Designing an antibody Fv against a Leptospira immunity protein

The starting design is an antibody Fv modelled against an Immunity protein 63 domain-containing protein from Leptospira.

Starting design: VH: EVKLEESGGGLVQPGGSMKLSCAASGFFIGFFQMDWVRQSPEKGLEWVAEIRFYYRVWAIHYAESVKGRFTVSRDDSKSSVYLQMNSLRAEDTGIYYCSGLLYGYWGQGTLVTVSA VL: QVVLTQSPGIMSASPGEKVTITCSASSSADEMYWFQQKPGTSPKLWIYSASNLVSGVPARFRGSGSGTSYSLTISRMEAEDAATYYCQQSSSSTRTFGGGTKLEIK

Target: MKPNTIISQVKKKLQELNVSISISSNLEEEGLCVDKDFWGYYHFKYIERGKASTDRKTKDPNDIFYWLYQSATFENACKYELIHRIEKQDFRRILFEKQLSLLKSIGIEYYERRKKEISDTLVNYPYSDSV

Modelled complex:
Amino acid sequence: MKPNTIISQVKKKLQELNVSISISSNLEEEGLCVDKDFWGYYHFKYIERGKASTDRKTKDPNDIFYWLYQSATFENACKYELIHRIEKQDFRRILFEKQLSLLKSIGIEYYERRKKEISDTLVNYPYSDSV
Amino acid sequence: EVKLEESGGGLVQPGGSMKLSCAASGFFIGFFQMDWVRQSPEKGLEWVAEIRFYYRVWAIHYAESVKGRFTVSRDDSKSSVYLQMNSLRAEDTGIYYCSGLLYGYWGQGTLVTVSA
Amino acid sequence: QVVLTQSPGIMSASPGEKVTITCSASSSADEMYWFQQKPGTSPKLWIYSASNLVSGVPARFRGSGSGTSYSLTISRMEAEDAATYYCQQSSSSTRTFGGGTKLEIK
């Protein structure tokens, strides 16, 4: 699957949820970029001054779909939490709940993957409400 | 309670080095974007650097005025972010804040004074 | 490279007065934020995405604008609103702050 096809599908799906993302397949643009190399690996990277400052690769396009959806929904959930914040409550509670709700609307596989990641995080870093 | 606490500031001579720390409590800072912002009477607020995690990819960006001299790092086991400052100049003087800009949290700041 | 110009740099307002602070960008901004800072304290995120009030911000505050022209308005000045206000824009790899507007109570 071509990177532009992945990006187009992701943007269309997020637009249905009124969630935006800034992403391209153009290495000359600064920012988050997805491209595909000669060997068939997808690259998820951040471009600064024409160079990738970071680069992560995968042969599985489902990883790219998830990474994009997770990133966009996380940012949207941060903004949602800012205006729904409950004092003396760990801000991650509302943030994670909102993100999971968005991902469930996108696809159950993305919801389940993120739910496990959050669960693993909370084992070592449980919620901490204030008094 | 979510709290960000900066430390490591103080007096340093021009050309010297200093390492600032930002410790988060009340939550784990892993995978969350963190920023360094400084403030001086002359320039007001000035963004210095960010470290952000684009799901499985770290991106670190610096203001042009500090690029090549400052380095951001993190230690997830300590829920901490660091700012290594080298080749310090008088214009680097200011209060340095650790901030989760997108999440509305700021530390109290630590004063860095670069003076002979 | 987006330069933010705030106007005015300093102003005074009497209680009950309408206050408007402007922020002009050298090019169209993607995201515009406002921060409030009182002396001896760290800045607080006040308004995000140009117009959304952060939880706990009084309803007398309003943010507006798009493109290169943004404003923060207080419908009726109160003594507790005396502070310095900063606009801040983000782009793909950099953030810039405006020079600040110091708002004083008469």
């Amino acid at each position: 699957m071509k990177p532009n096809t992945i990006i187009s599908q992701v943007k269309k799906k997020l637009q249905e949820l009124n969630v935006s993302i800034s992403i391209s397949s153009n290495l000359e643009e600064e920012g988050l970029c997805v491209d595909k190399d000669f060997w068939g690996y997808y690259h998820f990277k951040y471009i600064e001054r024409g160079k990738a400052s970071t680069d992560r690769k995968t042969k599985d396009p489902n990883d790219i779909f998830y990474w994009l959806y997770q990133s966009a929904t996380f940012e949207n959930a941060c903004k949602y939490e800012l205006i729904h914040r409950i004092e003396k409550q760990d801000f991650r509670r509302i943030l994670f709940e909102k993100q999971l709700s968005l991902l469930k609307s996108i696809g159950i596989e993305y919801y389940e993957r993120r739910k496990k990641e959050i669960s693993d995080t909370l084992v070592n870093y449980p919620y901490s409400d204030s008094v | 309670e979510v709290k960000l606490e900066e430390s490591g500031g103080g007096l340093v001579q021009p050309g010297g080095s200093m390492k600032l720390s930002c410790a988060a409590s009340g939550f784990f800072i892993g995978f969350f974007q963190m920023d360094w912002v400084r403030q001086s009477p002359e320039k007001g607020l000035e963004w210095v650097a960010e470290i952000r995690f684009y799901y499985r990819v770290w991106a670190i960006h610096y203001a042009e005025s500090v690029k090549g001299r400052f380095t951001v790092s993190r230690d997830d086991s300590k829920s901490s972010v660091y700012l290594q400052m080298n080749s310090l100049r008088a214009e680097d003087t200011g209060i340095y804040y650790c901030s989760g800009l997108l999440y509305g949290y700021w530390g109290q700041g630590t004063l860095v004074t670069v003076s002979a | 490279q987006v330069v933010l110009t705030q106007s005015p740099g300093i102003m005074s307002a009497s209680p009950g007065e309408k206050v408007t602070i402007t922020c002009s960008a050298s090019s169209s901004a993607d995201e515009m934020y406002w921060f409030q800072q009182k002396p001896g304290t760290s800045p607080k995120l006040w308004i995000y995405s140009a117009s959304n009030l952060v939880s706990g911000v009084p309803a007398r505050f309003r943010g507006s604008g798009s493109g290169t022209s943004y404003s923060l308005t207080i419908s009726r000045m109160e003594a507790e609103d005396a502070a310095t206000y900063y606009c801040q824009q983000s782009s793909s790899s950099t953030r810039t702050f405006g020079g600040g507007t110091k708002l004083e109570i008469k």

All structures and binding effects described here are computed, and none is measured. Binder residues carry VH or VL, and numbering is sequential along each chain.

The Fv spans two surfaces. CDR-H2 lies against the target's strands at Leu32, Phe44 and Tyr46 and reaches helical Trp67 and Gln70. CDR-H1 and CDR-H3 gather around the target's helical Phe74 and Phe91, while VL covers nearby target Lys79, Leu82 and Ile83. Each step makes replacements in the reference, the best design so far.

1. What happens when VH p.Phe32Gly removes a ring from CDR-H1? The design ranks better and becomes the reference. The phenylalanine rests against target Phe74, Phe91 and Arg92, whereas glycine only grazes Phe74. CDR-H3 contacts change too: VH Leu101 now meets target Phe91, and VH Leu102 meets target Cys78 and Lys79. VH Tyr103 leaves that cysteine, and both it and VH Tyr105 lose hydrogen bonds to target Arg85. The new leucine packing may outweigh these losses.

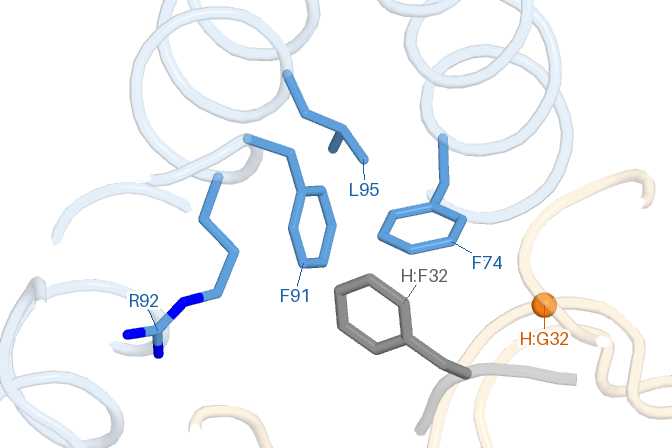
VH p.Phe32Gly, with the old side chain gray, the new residue orange, and target Phe74, Phe91 and Arg92 blue. Each close-up shows one of several predicted models, with close polar atoms joined by dashes; the description keeps to bonds found in a majority of the models.

2. How does the design fare with VH p.Tyr54Asp and p.Val57Leu in CDR-H2, VL p.Tyr48Lys in the framework and VL p.Ser93Gly in CDR-L3? It ranks far worse, and the Fv cannot be placed reliably. In the reference, VH Tyr54 covers target Leu32 and Tyr46, VH Val57 meets target Phe44, Lys45 and Arg56, and VL Tyr48 lies on target Lys79 and Ile83. VL Ser93 just brushes target Glu30. Exchanging two packed rings for charges is plausibly costly, but no single replacement can be blamed.

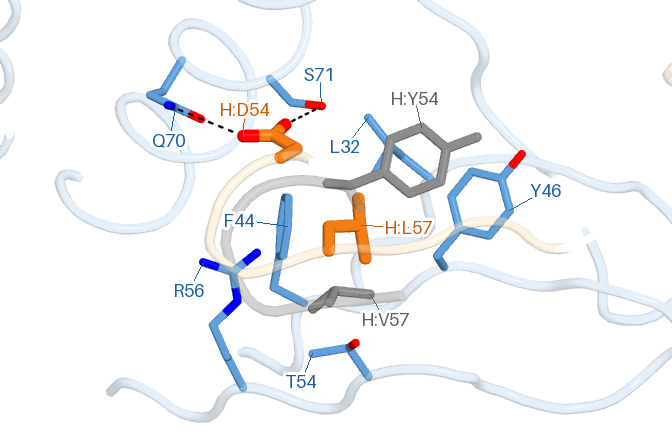
VH p.Val57Leu and p.Tyr54Asp with target Leu32, Phe44, Tyr46 and Arg56.

3. What if VH p.Tyr54Asp comes with neighboring VH p.Tyr55Met, VH p.Gly104Ser in CDR-H3 and VL p.Leu53Pro in CDR-L2? Predicted affinity falls sharply, leaving no dependable pose to inspect. In the reference, VH Tyr55 nestles against target Tyr66, Trp67, Gln70 and Glu117, hydrogen bonding to that glutamate and, through its backbone, to target Ser71. The VH Gly104 backbone bonds to target Arg85, and VL Leu53 skims target Ile83. Losing adjacent tyrosines may undermine CDR-H2, and proline could strain CDR-L2.

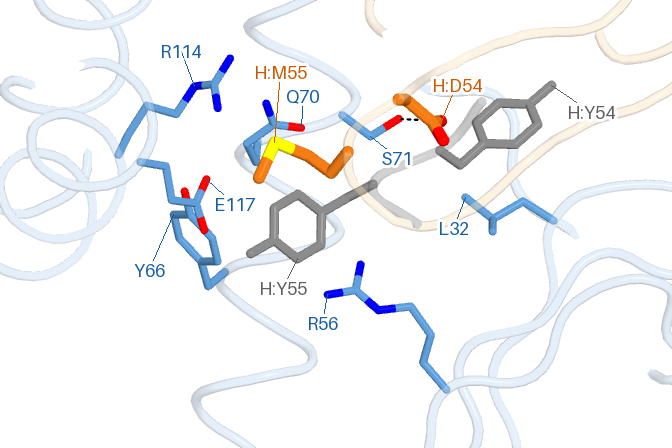
VH p.Tyr55Met and p.Tyr54Asp with target Leu32, Tyr66, Gln70 and Glu117.

4. What does VH p.Tyr54Leu do alone? It is computed to be unfavorable. Leucine keeps the contact with target Tyr46 but loses Leu32, and the backbone bond from VH Tyr55 to target Ser71 disappears. Hydrophobic character alone seems insufficient here, perhaps because a long, flat ring spans the two strand residues better.

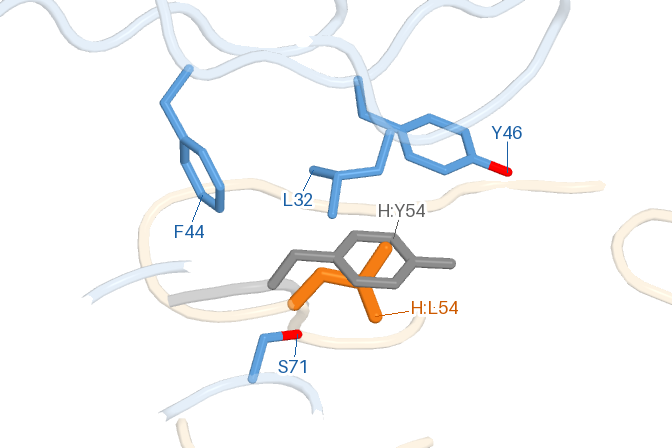
VH p.Tyr54Leu with target Leu32, Phe44, Tyr46 and Ser71.

5. Where do VH p.Phe28Asn and p.Phe31Tyr in CDR-H1, together with VH p.Tyr54Met and VL p.Leu53Ala, leave the design? It ranks worse than the reference. VH Asn28 still meets target Tyr125, and VL Ala53 still skims target Ile83. VH Tyr31 stays on target Phe74 and adds a hydrogen bond to Thr121. Elsewhere, VH Arg56 gains packing against target Trp67, and VH His61 bonds to target Glu30. Yet VH Met54 shows the same losses as leucine at target Leu32 and Ser71, which may override those gains.

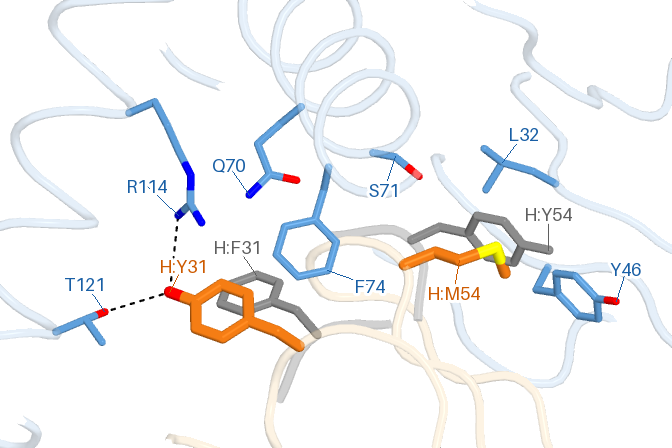
VH p.Phe31Tyr and p.Tyr54Met with target Leu32, Tyr46, Phe74 and Thr121.

6. What follows from VH p.Tyr54Asn and p.Ala59Ser in CDR-H2, VH p.Tyr105Leu in CDR-H3 and VL p.Ser55Tyr in CDR-L2? The set is predicted to be deleterious. VH Asn54 makes only glancing contacts, VH Tyr55 loses its bond to target Ser71, and VH Leu105 gives up the packing against target Arg85 and Phe91. VL Tyr55 retains a backbone bond to target Leu82 but sheds serine's contacts with Ile83 and Arg85. Although VH Ser59 stays on target Tyr46 and VH Val57 gains target Thr54, thinner packing on both surfaces is the likely cost.

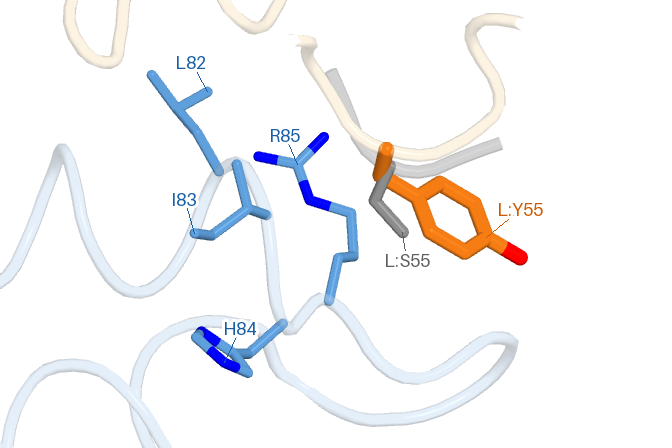
VL p.Ser55Tyr with target Leu82, Ile83, His84 and Arg85.

7. How do VH p.Phe31Asp, p.Trp58Val and p.Leu101Val, one in each VH CDR, act together? Predicted affinity rises, and all three enter the reference. VH Asp31 trades packing against target Phe74 for a hydrogen bond to Gln70. VH Val58 keeps tryptophan's packing and backbone bond at target Thr54 and adds a backbone bond to Ser53 in the same loop. VH Val101 stays against target Phe91. The new polar contacts may explain the gain, though the credit cannot be divided.

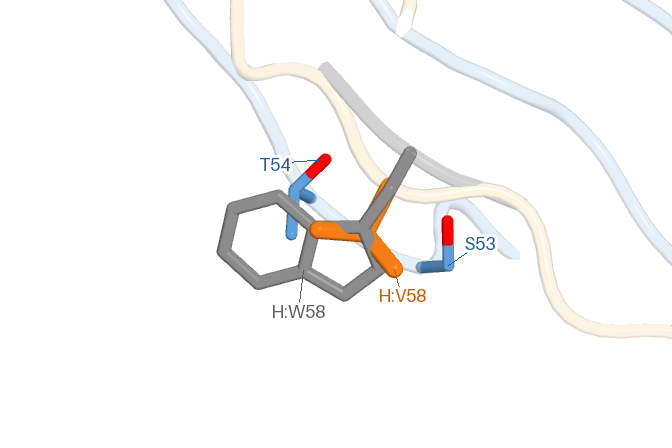
VH p.Trp58Val with target Ser53 and Thr54.

8. What does one more carbon do, through VH p.Val58Ile? The replacement is predicted to be neutral, so valine stays. Both residues lean on target Thr54 and make backbone hydrogen bonds to Ser53 and Thr54. A contact made largely through the main chain apparently suits either branched side chain.

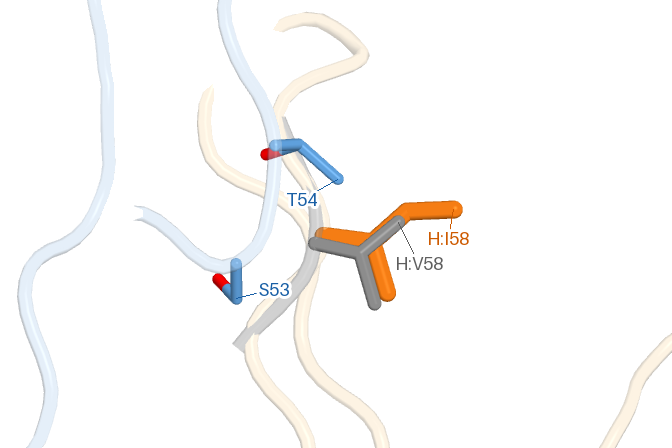
VH p.Val58Ile with target Ser53 and Thr54.

9. What about VL p.Val54His in CDR-L2? It is computed to be strongly unfavorable. Valine only lightly touches target Leu82, yet with histidine no trustworthy arrangement of the complex emerges. So faint a contact does not explain so large a loss; the bigger, more polar ring might disturb the binder's own loop.

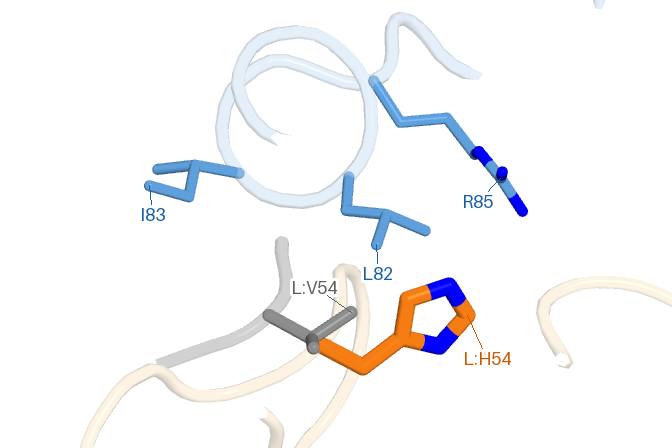
VL p.Val54His with target Leu82, Ile83 and Arg85.

10. What comes of removing a hydroxyl with VH p.Tyr54Phe? Predicted affinity falls, and tyrosine stays. Phenylalanine still covers target Leu32 and Tyr46, and the visible loss lies elsewhere, in the packing of VH Val58 against target Thr54. The contacts do not show why the hydroxyl matters, but a ring alone evidently does not stand in for tyrosine.

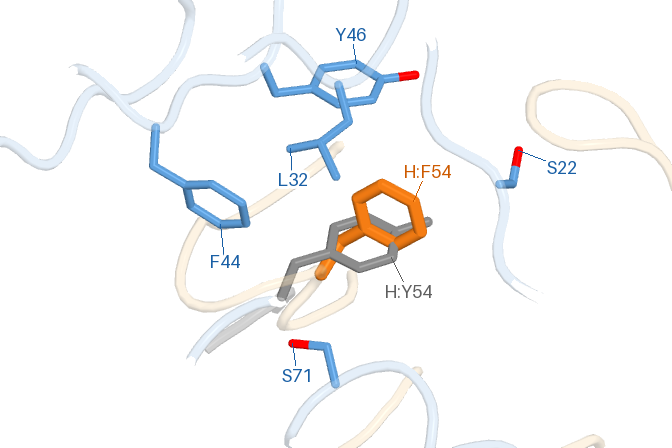
VH p.Tyr54Phe with target Leu32, Phe44, Tyr46 and Ser71.

11. How does the design respond to VH p.Arg56Gly in CDR-H2? The replacement is predicted to be beneficial and is carried forward. The binder's arginine sits close to the target's own Arg56, bringing positive charges together. Glycine merely brushes target Thr54 and Arg56. With no firm contact gained, relief of repulsion is the likeliest reason, although backbone freedom could contribute.

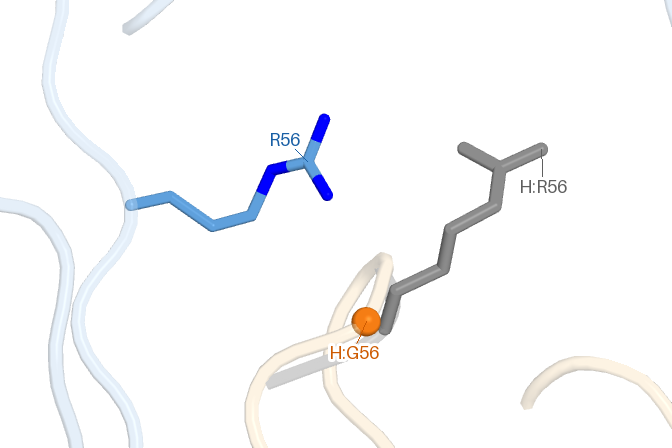
VH p.Arg56Gly with target Arg56.

12. And VH p.Ala59Asn, further along that loop? This design ranks far worse. Asparagine, like alanine, rests on target Tyr46, but VH Tyr54 and VH Val57 both lose their hold on that ring. Farther away, VH Gly26 loses a backbone bond to target Arg92, while VH Asp31 gains a salt bridge to target Arg114 and VH Asp76 a backbone bond to target Tyr125. Such scattered changes suggest that the larger amide crowds the site and shifts the Fv.

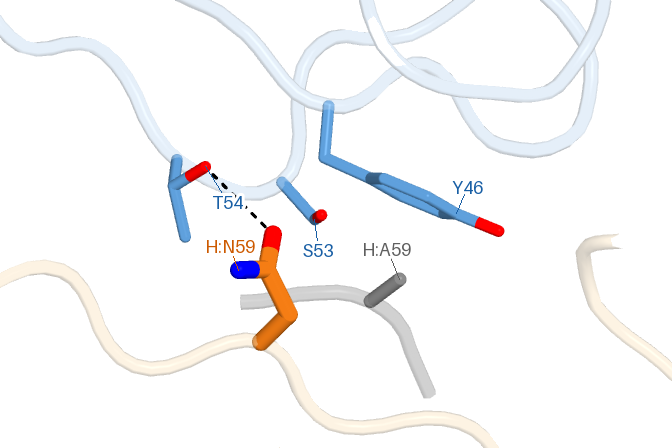
VH p.Ala59Asn with target Tyr46, Ser53 and Thr54.

13. What happens when VH p.Gly32Tyr puts a ring into CDR-H1? Predicted affinity is essentially unchanged, and the reference keeps glycine. Where glycine grazes target Phe74, tyrosine settles against Phe74, Cys78 and Phe91. However, VH Phe27 leaves target Arg92, and hydrogen bonds vanish from VH Glu1 to target Ser128 and from VH Asp31 to target Gln70. Gains and losses appear to cancel.

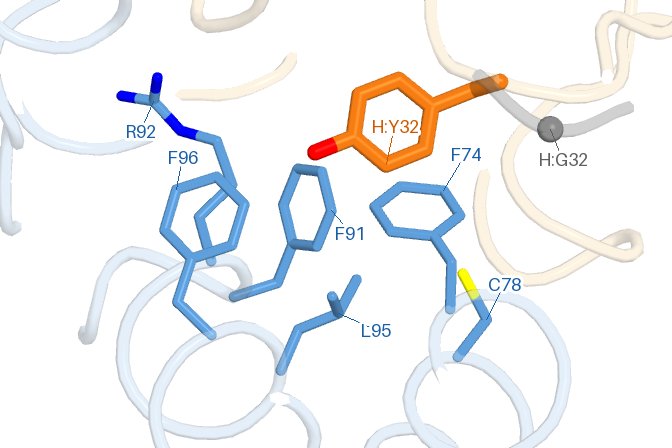
VH p.Gly32Tyr with target Phe74, Cys78, Phe91 and Arg92.

14. What if VH p.Gly32Tyr is joined by VH p.Phe28Pro, p.Tyr55Ser and p.Gly104Ser? The combination is computed to be favorable and becomes the reference. VH Pro28 keeps target Tyr125 and adds Arg92, while VH Tyr32 lies against target Phe74, Phe91 and Arg92. VH Ser55 gives up tyrosine's reach to target Tyr66 and Glu117 but stays against Trp67. It hydrogen bonds to target Gln70, to the backbone of Trp67 and Ser71, and through its own backbone to target Arg56. VH Ser104 bonds to target Arg85 in place of glycine's backbone, and VH Tyr105 regains its bond there. Meanwhile VH Glu1 loses target Ser128, and VH Gly26 and Phe27 lose target Arg92. Small hydroxyl side chains may suit these polar sites, but no replacement is isolated as the cause.

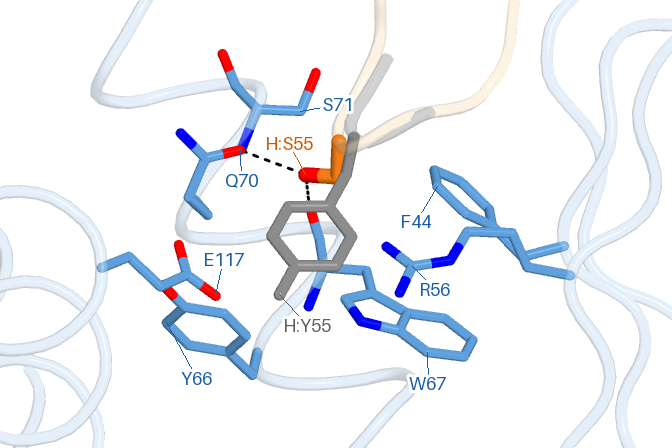
VH p.Tyr55Ser with target Arg56, Trp67, Gln70, Ser71 and Glu117.

15. What does VL p.Ser92Leu do in CDR-L3? The design ranks about the same, so serine stays. Serine scarcely reaches target Tyr46, whereas leucine lies against target Glu30 and Gly31, and VH Ser55 picks up target Phe44. A glutamate and a glycine may offer too little hydrophobic surface to reward a leucine.

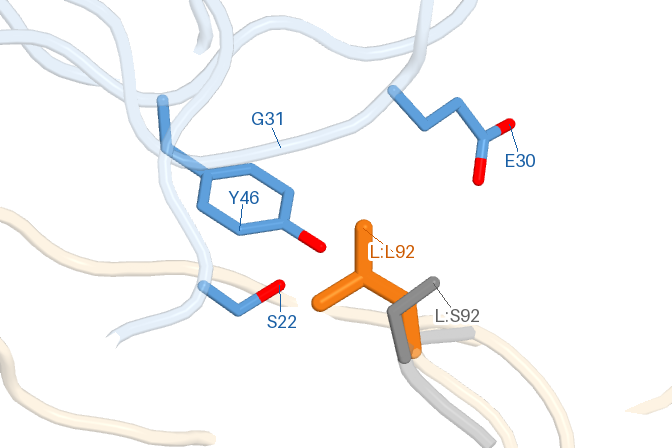
VL p.Ser92Leu with target Glu30, Gly31 and Tyr46.

The best design overall comes from step 14. It ranks far better than the start, and its interface is predicted with confidence. VL is unchanged, while VH carries p.Phe28Pro, p.Phe31Asp, p.Phe32Tyr, p.Tyr55Ser, p.Arg56Gly, p.Trp58Val, p.Leu101Val and p.Gly104Ser.

Final design: VH: EVKLEESGGGLVQPGGSMKLSCAASGFPIGDYQMDWVRQSPEKGLEWVAEIRFYSGVVAIHYAESVKGRFTVSRDDSKSSVYLQMNSLRAEDTGIYYCSGVLYSYWGQGTLVTVSA VL: QVVLTQSPGIMSASPGEKVTITCSASSSADEMYWFQQKPGTSPKLWIYSASNLVSGVPARFRGSGSGTSYSLTISRMEAEDAATYYCQQSSSSTRTFGGGTKLEIK

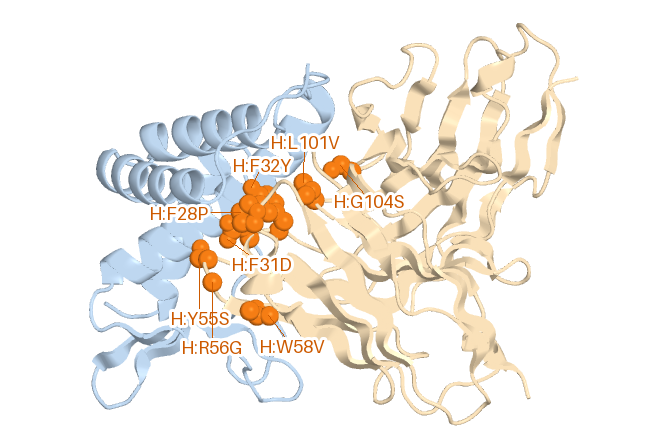
The whole final complex, with the target pale blue, the binder pale orange and side chains that differ from the start as orange spheres.

What, then, does this target want from a binder? Along its strands, the predictions favor tyrosine at VH 54 across target Leu32 and Tyr46, supported by VH Val57 and a small VH Ala59. Nearby they favor glycine over arginine at VH 56, and valine or isoleucine at VH 58, whose backbone bonds to target Ser53 and Thr54.

Around the helices, the predictions favor hydrophobic cover for target Phe91 from VH Phe27, Val101 and Tyr105, with VH 32 accepting glycine or tyrosine. As part of a combination, they favor proline at VH 28 and hydrogen-bonding serines at VH 55 and 104, facing target Gln70 and Arg85. VH Leu102 and VL Leu45, Tyr48 and Ser55 cover the patch at target Lys79, Leu82 and Ile83, while VL Glu31 and VH Arg52 form salt bridges with target Lys79 and Glu75.

The predictions argue against replacing VH Tyr54, even with phenylalanine, and against a positive charge beside target Arg56, asparagine at VH 59 or histidine at VL 54.